The binder covers a mostly hydrophobic face of the target's N-terminal helix and a neighboring patch where nonpolar side chains lie among charged residues and exposed loop backbone. The target is a fasciclin domain-containing protein from the Alteromonas/Salinimonas group, and the binder is an 82-residue minibinder that meets it with two helices.

Target sequence: MKLINSMKYLLALSCALLSMSVVANHHGEKKSHDIVQVLQNDEQFSTLVKAIEAAGITDILKDSGDITVFAPNNTAFEKLPEGKLDELLKPENKEKLVKVLTYHVAEGKIDAEQAAANKYAESLEGTNLQLMVKGSRMTVEKTMIVEENIRANNGIVHVIEKVLMPKS

Starting binder: SEAEIQEEIKEARELLHDTQIFVRLLRMFLKRQEADLRELQRQGPGSRPAIEREALVKTVQMQIAMNQALIEMIRAYIRELQ

The predicted pose of the binder on its target:
């Protein structure tokens, strides 16, 4: 048996233990307009919400510190090659799906003004997202943000019409 | 063989990256739980909700430490393969 398989098992166990702790913690809390609820309340993000659920990160994003989500709408997912979304949603591809989703997430509340100042944001995936302001519009990784500064209690959502893929 | 070693290095690097992402997620979750704990302690030091939240904070801190150790094990493993 390879040592790497034991290490993969340890990570999977750690993820499972956290999910159980997060669920127990939610039992007595009142829900607010957290970032996931903002996404859930708008039909244009129905595919993104399904992806977040399949990746198993719904509750951790709801209870996170401040984040910025560059949220692909349903139009963005429709631009993926045929079958690509279905492939990513398979249980065996959960780690790849987490990679793609966390590439869309940055730490902190980054509005359009901060994007102009910073030029880059580090994603939770670990690689940088290039931010530009061109006239009155903001882009992330050369993709136009079609609706910006949607506020939540723990973050900001910026809407994009293309799914960003980490280079990895 | 050399091809088998390079494939194993690739798998280990992917696992390293997955573990680093998980630590980042844990840290973002921890920040929120620490803020909630401080508010619960301010409202009622030693209350049952504060005690339960402190246990959660400590559990998440332990998970971060364990996964940081796993990161170092994976790095050492990659160095041995190279």
């Amino acid at each position: 048996m390879k040592l790497i398989n034991s290490m993969k098992y340890l990570l999977a166990l750690s993820c499972a233990l956290l999910s159980m702790s997060v669920v127990a913690n939610h039992h007595g809390e009142k829900k607010s307009h957290d970032i996931v609820q903002v996404l859930q309340n708008d039909e244009q993000f129905s595919t993104l919400v399904k992806a977040i659920e399949a990746a198993g990160i719904t509750d951790i994003l709801k209870d996170s510190g401040d984040i910025t989500v560059f949220a692909p709408n349903n139009t963005a997912f429709e631009k993926l090659p045929e079958g690509k979304l279905d492939e990513l949603l398979k249980p065996e591809n959960k780690e790849k799906l987490v990679k793609v989703l966390t590439y869309h997430v940055a730490e902190g509340k980054i509005d359009a003004e901060q994007a102009a100042a910073n030029k880059y944001a580090e994603s939770l995936e670990g690689t940088n997202l290039q931010l530009m302001v061109k006239g009155s519009r903001m882009t992330v990784e050369k993709t136009m943000i079609v609706e910006e500064n949607i506020r939540a209690n723990n973050g900001i959502v910026h809407v994009i019409e293309k799914v960003l893929m980490p280079k990895s | 063989s050399e091809a088998e070693i390079q494939e194993e290095i690739k798998e280990a690097r992917e696992l390293l990256h997955d573990t680093q992402i998980f630590v980042r997620l844990l840290r973002m979750f921890l920040k929120r739980q620490e803020a909630d704990l401080r508010e619960l302690q301010r409202q009622g030091p030693g209350s049952r909700p504060a005690i339960e939240r402190e246990a959660l904070v400590k559990t998440v801190q332990m998970q971060i430490a364990m996964n940081q150790a796993l990161i170092e094990m994976i790095r050492a493993y990659i160095r041995e393969l190279q």

All structures and effects on binding here are computed, not measured, and reflect how a structure prediction model judges the interface. Mutations are made in the parent, the best binder so far.

## Positions 29 and 70

Phe29Tyr + Leu70His leaves predicted binding about the same, and the starting design remains the parent. Tyrosine keeps the phenylalanine's contacts with target Val22, Ile60 and Asp63 but loses Leu18. Histidine retains target Leu10 while giving up Met7 and Leu11, so some loss of nonpolar packing seems tolerable here.

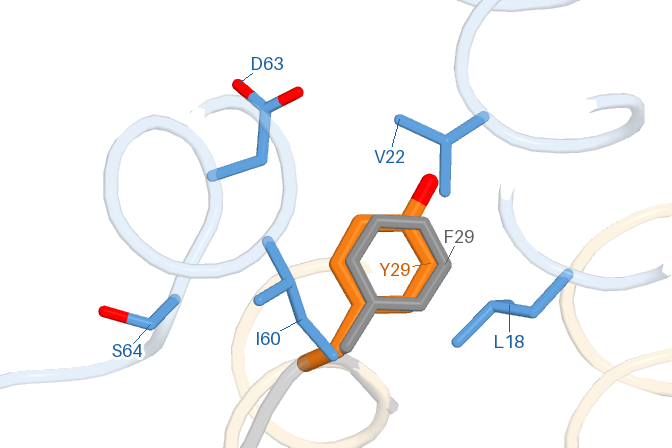
Phe29Tyr near target Leu18, Val22, Ile60 and Asp63, with the old side chain gray, the new one orange and target residues blue. Only one of the repeated predictions is pictured each time, with dashes for its possible hydrogen bonds; only those that persist from model to model count as bonds in the text.

## Positions 15 and 21

Leu15Phe + Ile21Val is predicted to impair binding severely. In the parent, Leu15 lies against target Met7 and Lys8, and Ile21 against target Lys99, Thr102 and Glu125. The mutant cannot be placed reliably; the ring may crowd the first site, or valine may underfill the second.

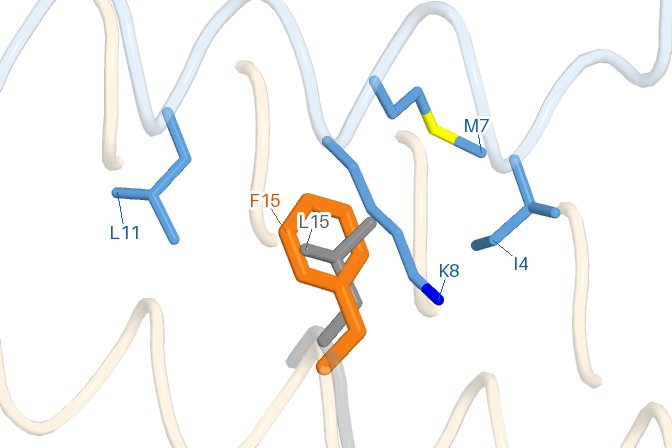
Leu15Phe beside target Ile4, Met7, Lys8 and Leu11.

## Positions 53 and 63

Arg53Lys + Gln63His is about level with the parent by the score and is not kept. Lysine loses the arginine's hydrogen bond to target Asn25 and salt bridge to Glu29. Histidine preserves the glutamine's contact with target Leu18 and adds a hydrogen bond to Ser14, perhaps compensating.

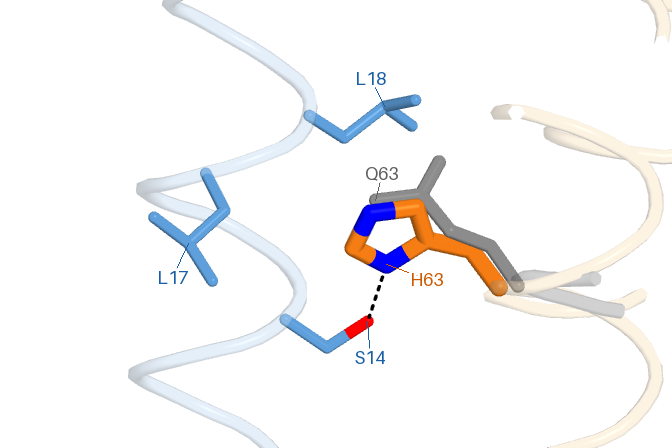
Gln63His with target Ser14, Leu17 and Leu18.

## Positions 24 and 32

With Arg24Leu + Arg32Tyr, the modelled interface deteriorates sharply, leaving no dependable pose. The parent's Arg24 hydrogen-bonds to the backbone of target Leu124 and Glu125, while its Arg32 rests on target Asp63 and Ser64. A leucine side chain cannot make those bonds, though the tyrosine may also contribute.

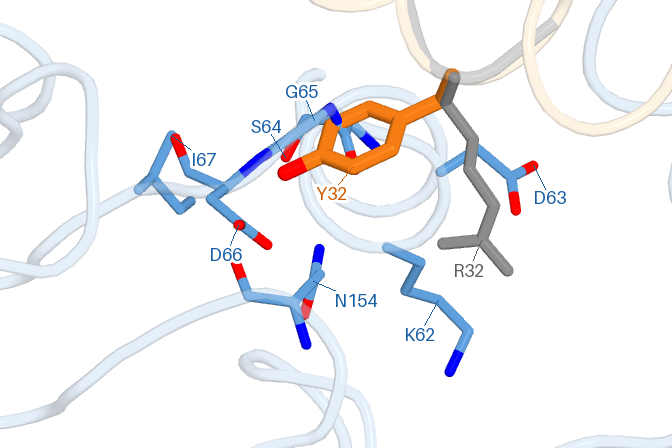
Arg32Tyr, laid onto the parent's pose, near target Asp63, Ser64 and Gly65.

## Positions 19 and 28

Predicted binding is much weaker for Thr19Val + Met28Lys. Binder Thr19 only grazes target Leu11, whereas binder Met28 fits against target Gly65, Glu107 and Leu124. The new geometry is uncertain, but partly burying a lysine's charge could be costly even near a glutamate.

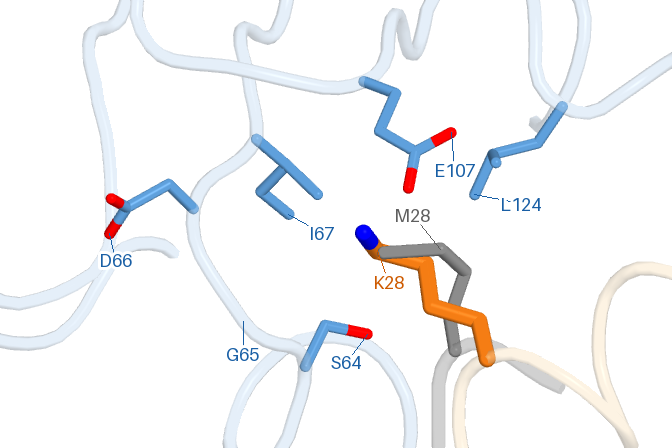
Met28Lys among target Gly65, Glu107 and Leu124.

## Positions 12, 25, 29 and 53

Ala12Leu + Leu25Ile + Phe29Leu + Arg53His is far inferior by the score. The parent's Leu25 touches target Ile60 and Thr102, and its Phe29 shares that isoleucine. Reshaping both may spoil this hydrophobic cluster, but without a trustworthy pose, the changes near target Ile4 and Asn25 remain suspects too.

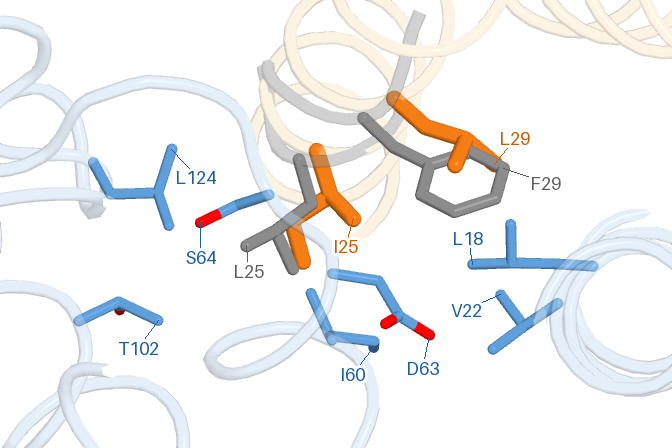
Phe29Leu and Leu25Ile with target Leu18, Val22, Ile60 and Thr102.

## Positions 15 and 31

Leu15Phe + Lys31Tyr is computed to be strongly unfavorable, with no settled placement. Removing the lysine eliminates a salt bridge to target Glu107. Both mutants carrying Leu15Phe fare poorly, which suggests, without isolating the effect, that a ring fits badly against the target helix there.

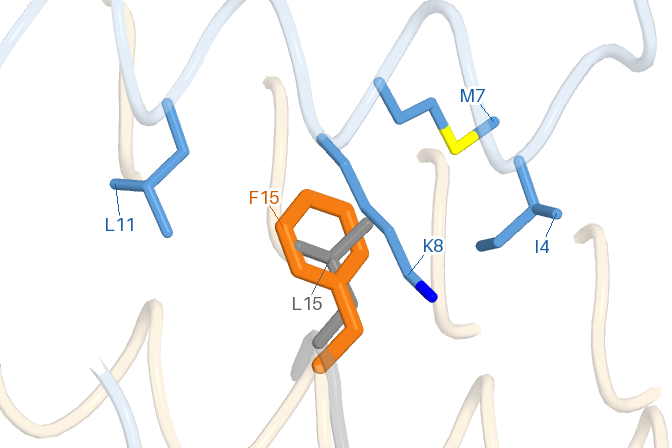
Leu15Phe and the nearby target residues Met7, Lys8 and Leu11.

## Position 29

Phe29His alone is predicted to impair binding. Histidine still meets target Val22, Ile60 and Asp63 but not Leu18. Tyrosine lost that contact too without a net penalty, so likelier causes are histidine's lower hydrophobicity or the accompanying loss of binder Met28's packing on target Gly65 and Glu107.

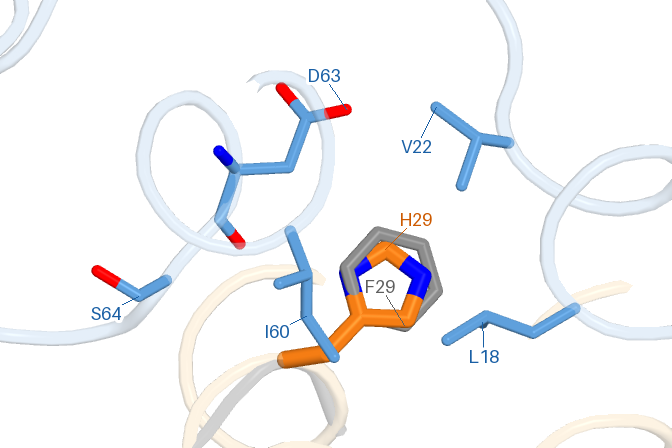
Phe29His beside target Leu18, Val22, Ile60 and Asp63.

## Positions 24 and 70

For Arg24Gln + Leu70Tyr, predicted binding is far weaker, and the complex is poorly defined. Glutamine may be too short to reach the target backbone that arginine binds. Tyrosine may also be too bulky for the leucine's place among target Met7, Leu10 and Leu11.

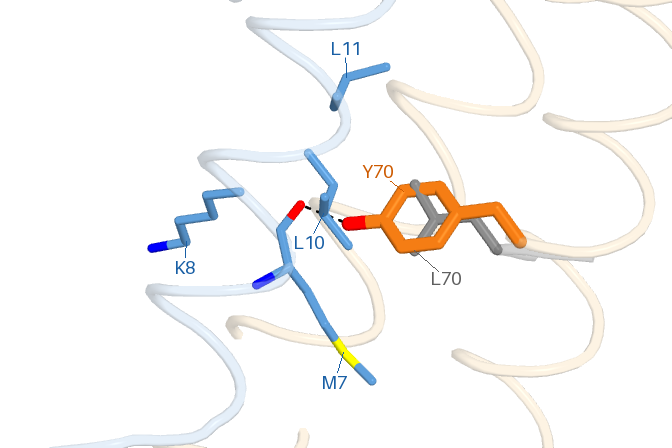
Leu70Tyr with target Met7, Lys8, Leu10 and Leu11.

## Positions 17, 21, 24 and 25

His17Arg + Ile21Leu + Arg24Glu + Leu25Ala makes the modelled interface deteriorate drastically. The original residues together cover target Ile60, Lys99, Thr102, Leu124 and Glu125. No reliable pose emerges, but the new glutamate cannot donate the arginine's hydrogen bonds and might repel target Glu125.

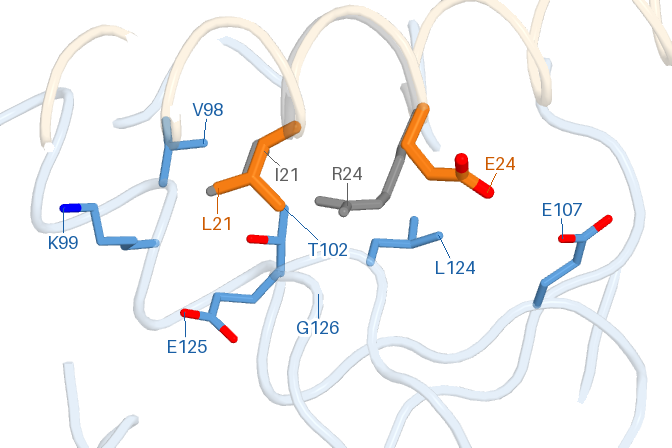
Ile21Leu and Arg24Glu, laid onto the parent's pose, near target Lys99, Thr102, Leu124 and Glu125.

## Positions 24 and 25

Arg24Met + Leu25Ile is greatly inferior by the score, and its contacts cannot be assigned. Methionine offers length without arginine's hydrogen-bond donors. Isoleucine branches closer to the backbone than leucine and may fit less well against target Ile60 and Thr102.

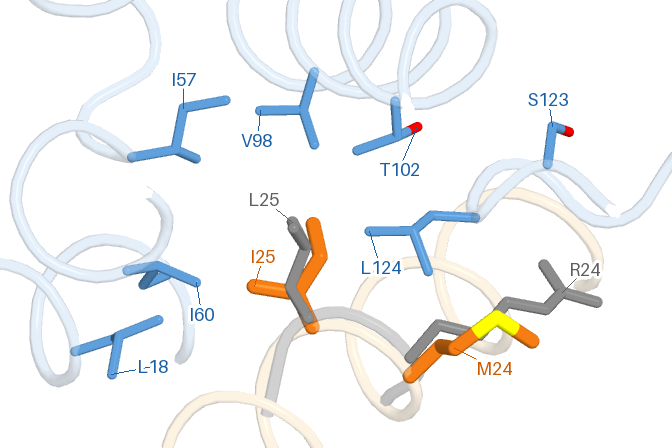
Arg24Met and Leu25Ile with target Ile60, Thr102 and Leu124.

## Position 32

Arg32Gln is computed to be unfavorable. Glutamine keeps the contacts with target Asp63 and Ser64 and gains a hydrogen bond to the Gly65 backbone. However, binder Met28 and Arg24 lose their bonds to the backbone of target Gly65 and Leu124, respectively, and binder Asp18 loses its salt bridge to target Lys99. These losses plausibly outweigh the gain.

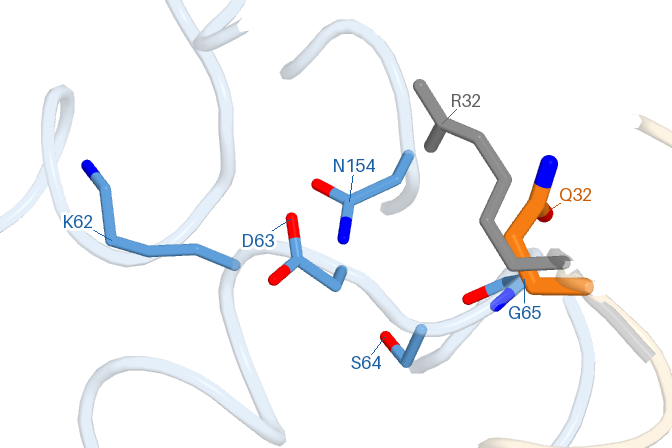
Arg32Gln beside target Asp63, Ser64 and Gly65.

## Position 68

Gln68Lys is predicted to improve binding, and this mutant becomes the parent. Neither side chain makes steady contact with the target. Elsewhere, binder Glu8 gains a hydrogen bond to the backbone of target Met1, and binder Tyr77 reaches target Ile4, but the contacts offer no direct explanation.

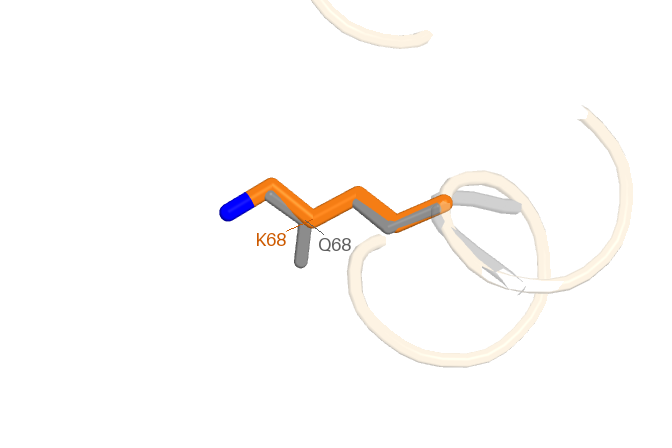
Gln68Lys, with no target residue close enough to draw.

## Positions 12 and 25

Ala12Lys + Leu25Ala gives much weaker predicted binding than the new parent, with no credible placement. Alanine removes most of the side chain that covers target Ile60 and Thr102, probably leaving a gap. Lysine adds bulk and charge near target Ile4, which could also matter.

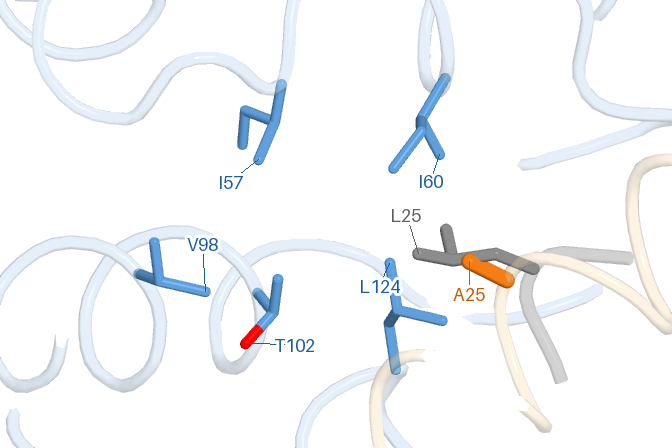
Leu25Ala among target Ile57, Ile60, Val98 and Thr102.

## Positions 53 and 67

With Arg53Lys + Asn67Leu, the modelled interface improves, and both mutations are carried forward. The arginine only brushes target Asn25 in this parent, whereas lysine hydrogen-bonds to it. Leucine trades the asparagine's hydrogen bond to target Ser14 for packing on that residue. Arg53Lys appeared earlier in a neutral pair, so the helix-friendly leucine may matter, but neither mutation is isolated.

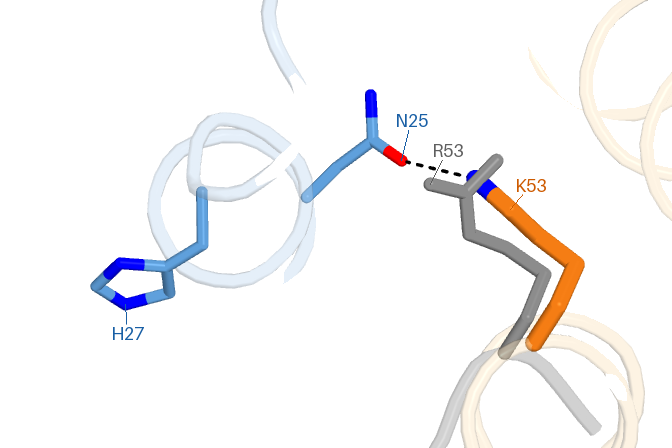
Arg53Lys near target Asn25 and His27.

## Positions 11, 17, 25 and 74

Glu11Ser + His17Arg + Leu25Ser + Ile74Phe is computed to be highly unfavorable. The replaced residues supply, in order, a salt bridge to target Lys8, hydrogen bonds to Glu125, packing on Ile60 and Thr102, and packing on Met7. The mutant's pose is unresolved; a small polar serine in the leucine's hydrophobic site is one plausible cause.

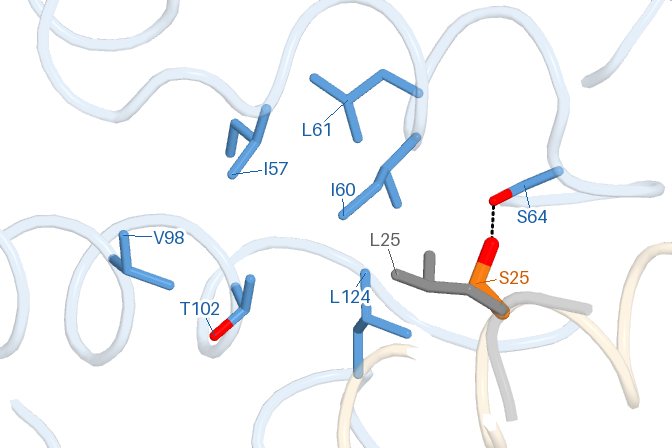
Leu25Ser with target Ile57, Ile60, Leu61 and Thr102.

## Positions 18 and 29

Asp18Val + Phe29His leaves predicted binding essentially unchanged, so the parent stands. Valine keeps the contact with target Glu95, without aspartate's like charge, and adds Lys99. Histidine stays on target Val22 and Ile60, loses Asn25 and hydrogen-bonds to the Asp63 backbone. That bond or the valine may offset the penalty seen earlier for Phe29His alone.

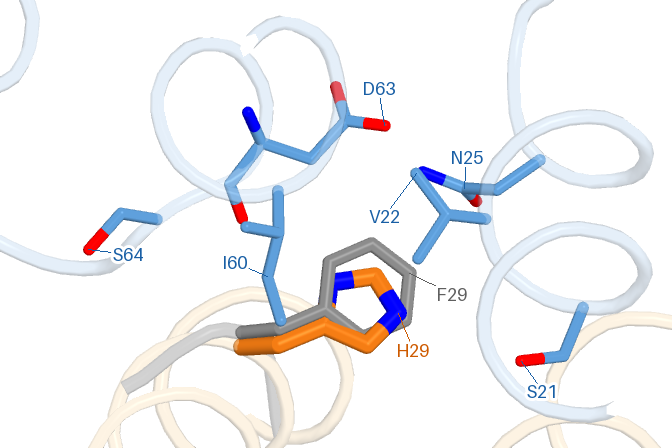
Phe29His near target Val22, Asn25, Ile60 and Asp63.

## Positions 22, 28, 56 and 77

Phe22Met + Met28Val + Leu56Ala + Tyr77Arg is superior by the score, and all four mutations are kept. Binder Met22 retains the contact with target Cys15. Valine preserves the old methionine's packing and backbone hydrogen bond to target Gly65 while adding Ser64. Alanine gives up target Ser21 and Asn25, and arginine keeps target Leu3 but releases Ile4 and Met7. A compact valine may suit the target loop, though the contacts do not clearly explain the gain.

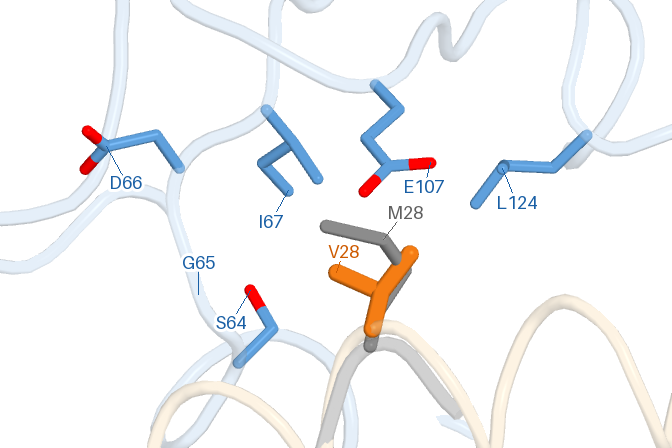
Met28Val among target Ser64, Gly65, Glu107 and Leu124.

## The best design and what the target favors

This last mutant is the best overall, far superior to the start by the score, with a confidently predicted interface. It carries Phe22Met + Met28Val + Arg53Lys + Leu56Ala + Asn67Leu + Gln68Lys + Tyr77Arg.

Final binder: SEAEIQEEIKEARELLHDTQIMVRLLRVFLKRQEADLRELQRQGPGSRPAIEKEAAVKTVQMQIAMLKALIEMIRARIRELQ

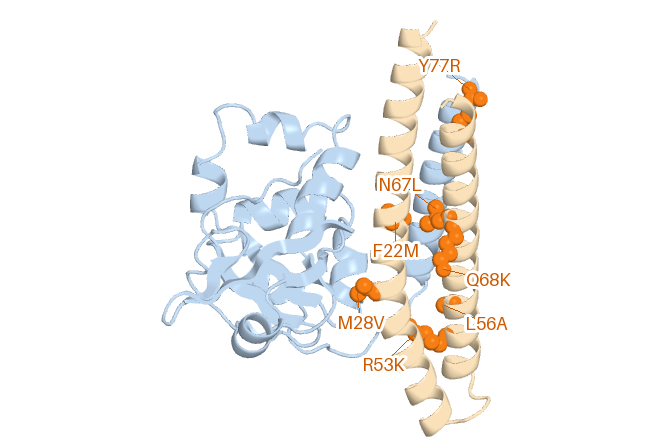
The final complex, with the target pale blue, the binder pale orange and side chains that differ from the start as orange spheres.

The predictions favor preserving the center of the binder's first helix: Arg24 donating hydrogen bonds to the backbone of target Leu124 and Glu125, and Leu25 covering target Ile60 and Thr102. Every mutant altering either is predicted to bind far more weakly, although each carries other mutations. Similarly mixed evidence supports keeping the binder's aliphatic Leu15 and Ile21, its hydrogen-bonding His17, and its Lys31 opposite target Glu107.

Nearby, the predictions favor a nonpolar residue at binder position 28, phenylalanine or tyrosine at 29, and arginine over glutamine at 32. The second helix appears more adaptable: in the best design, binder Leu67, Leu70 and Ile74 line the target's N-terminal helix, binder Lys53 bonds to target Asn25, and binder Lys68 is favored without direct contact. The changes to avoid, as far as combined mutations can show, are a ring at binder position 15, loss of arginine at 24, a small or beta-branched residue at 25, and lysine at 28.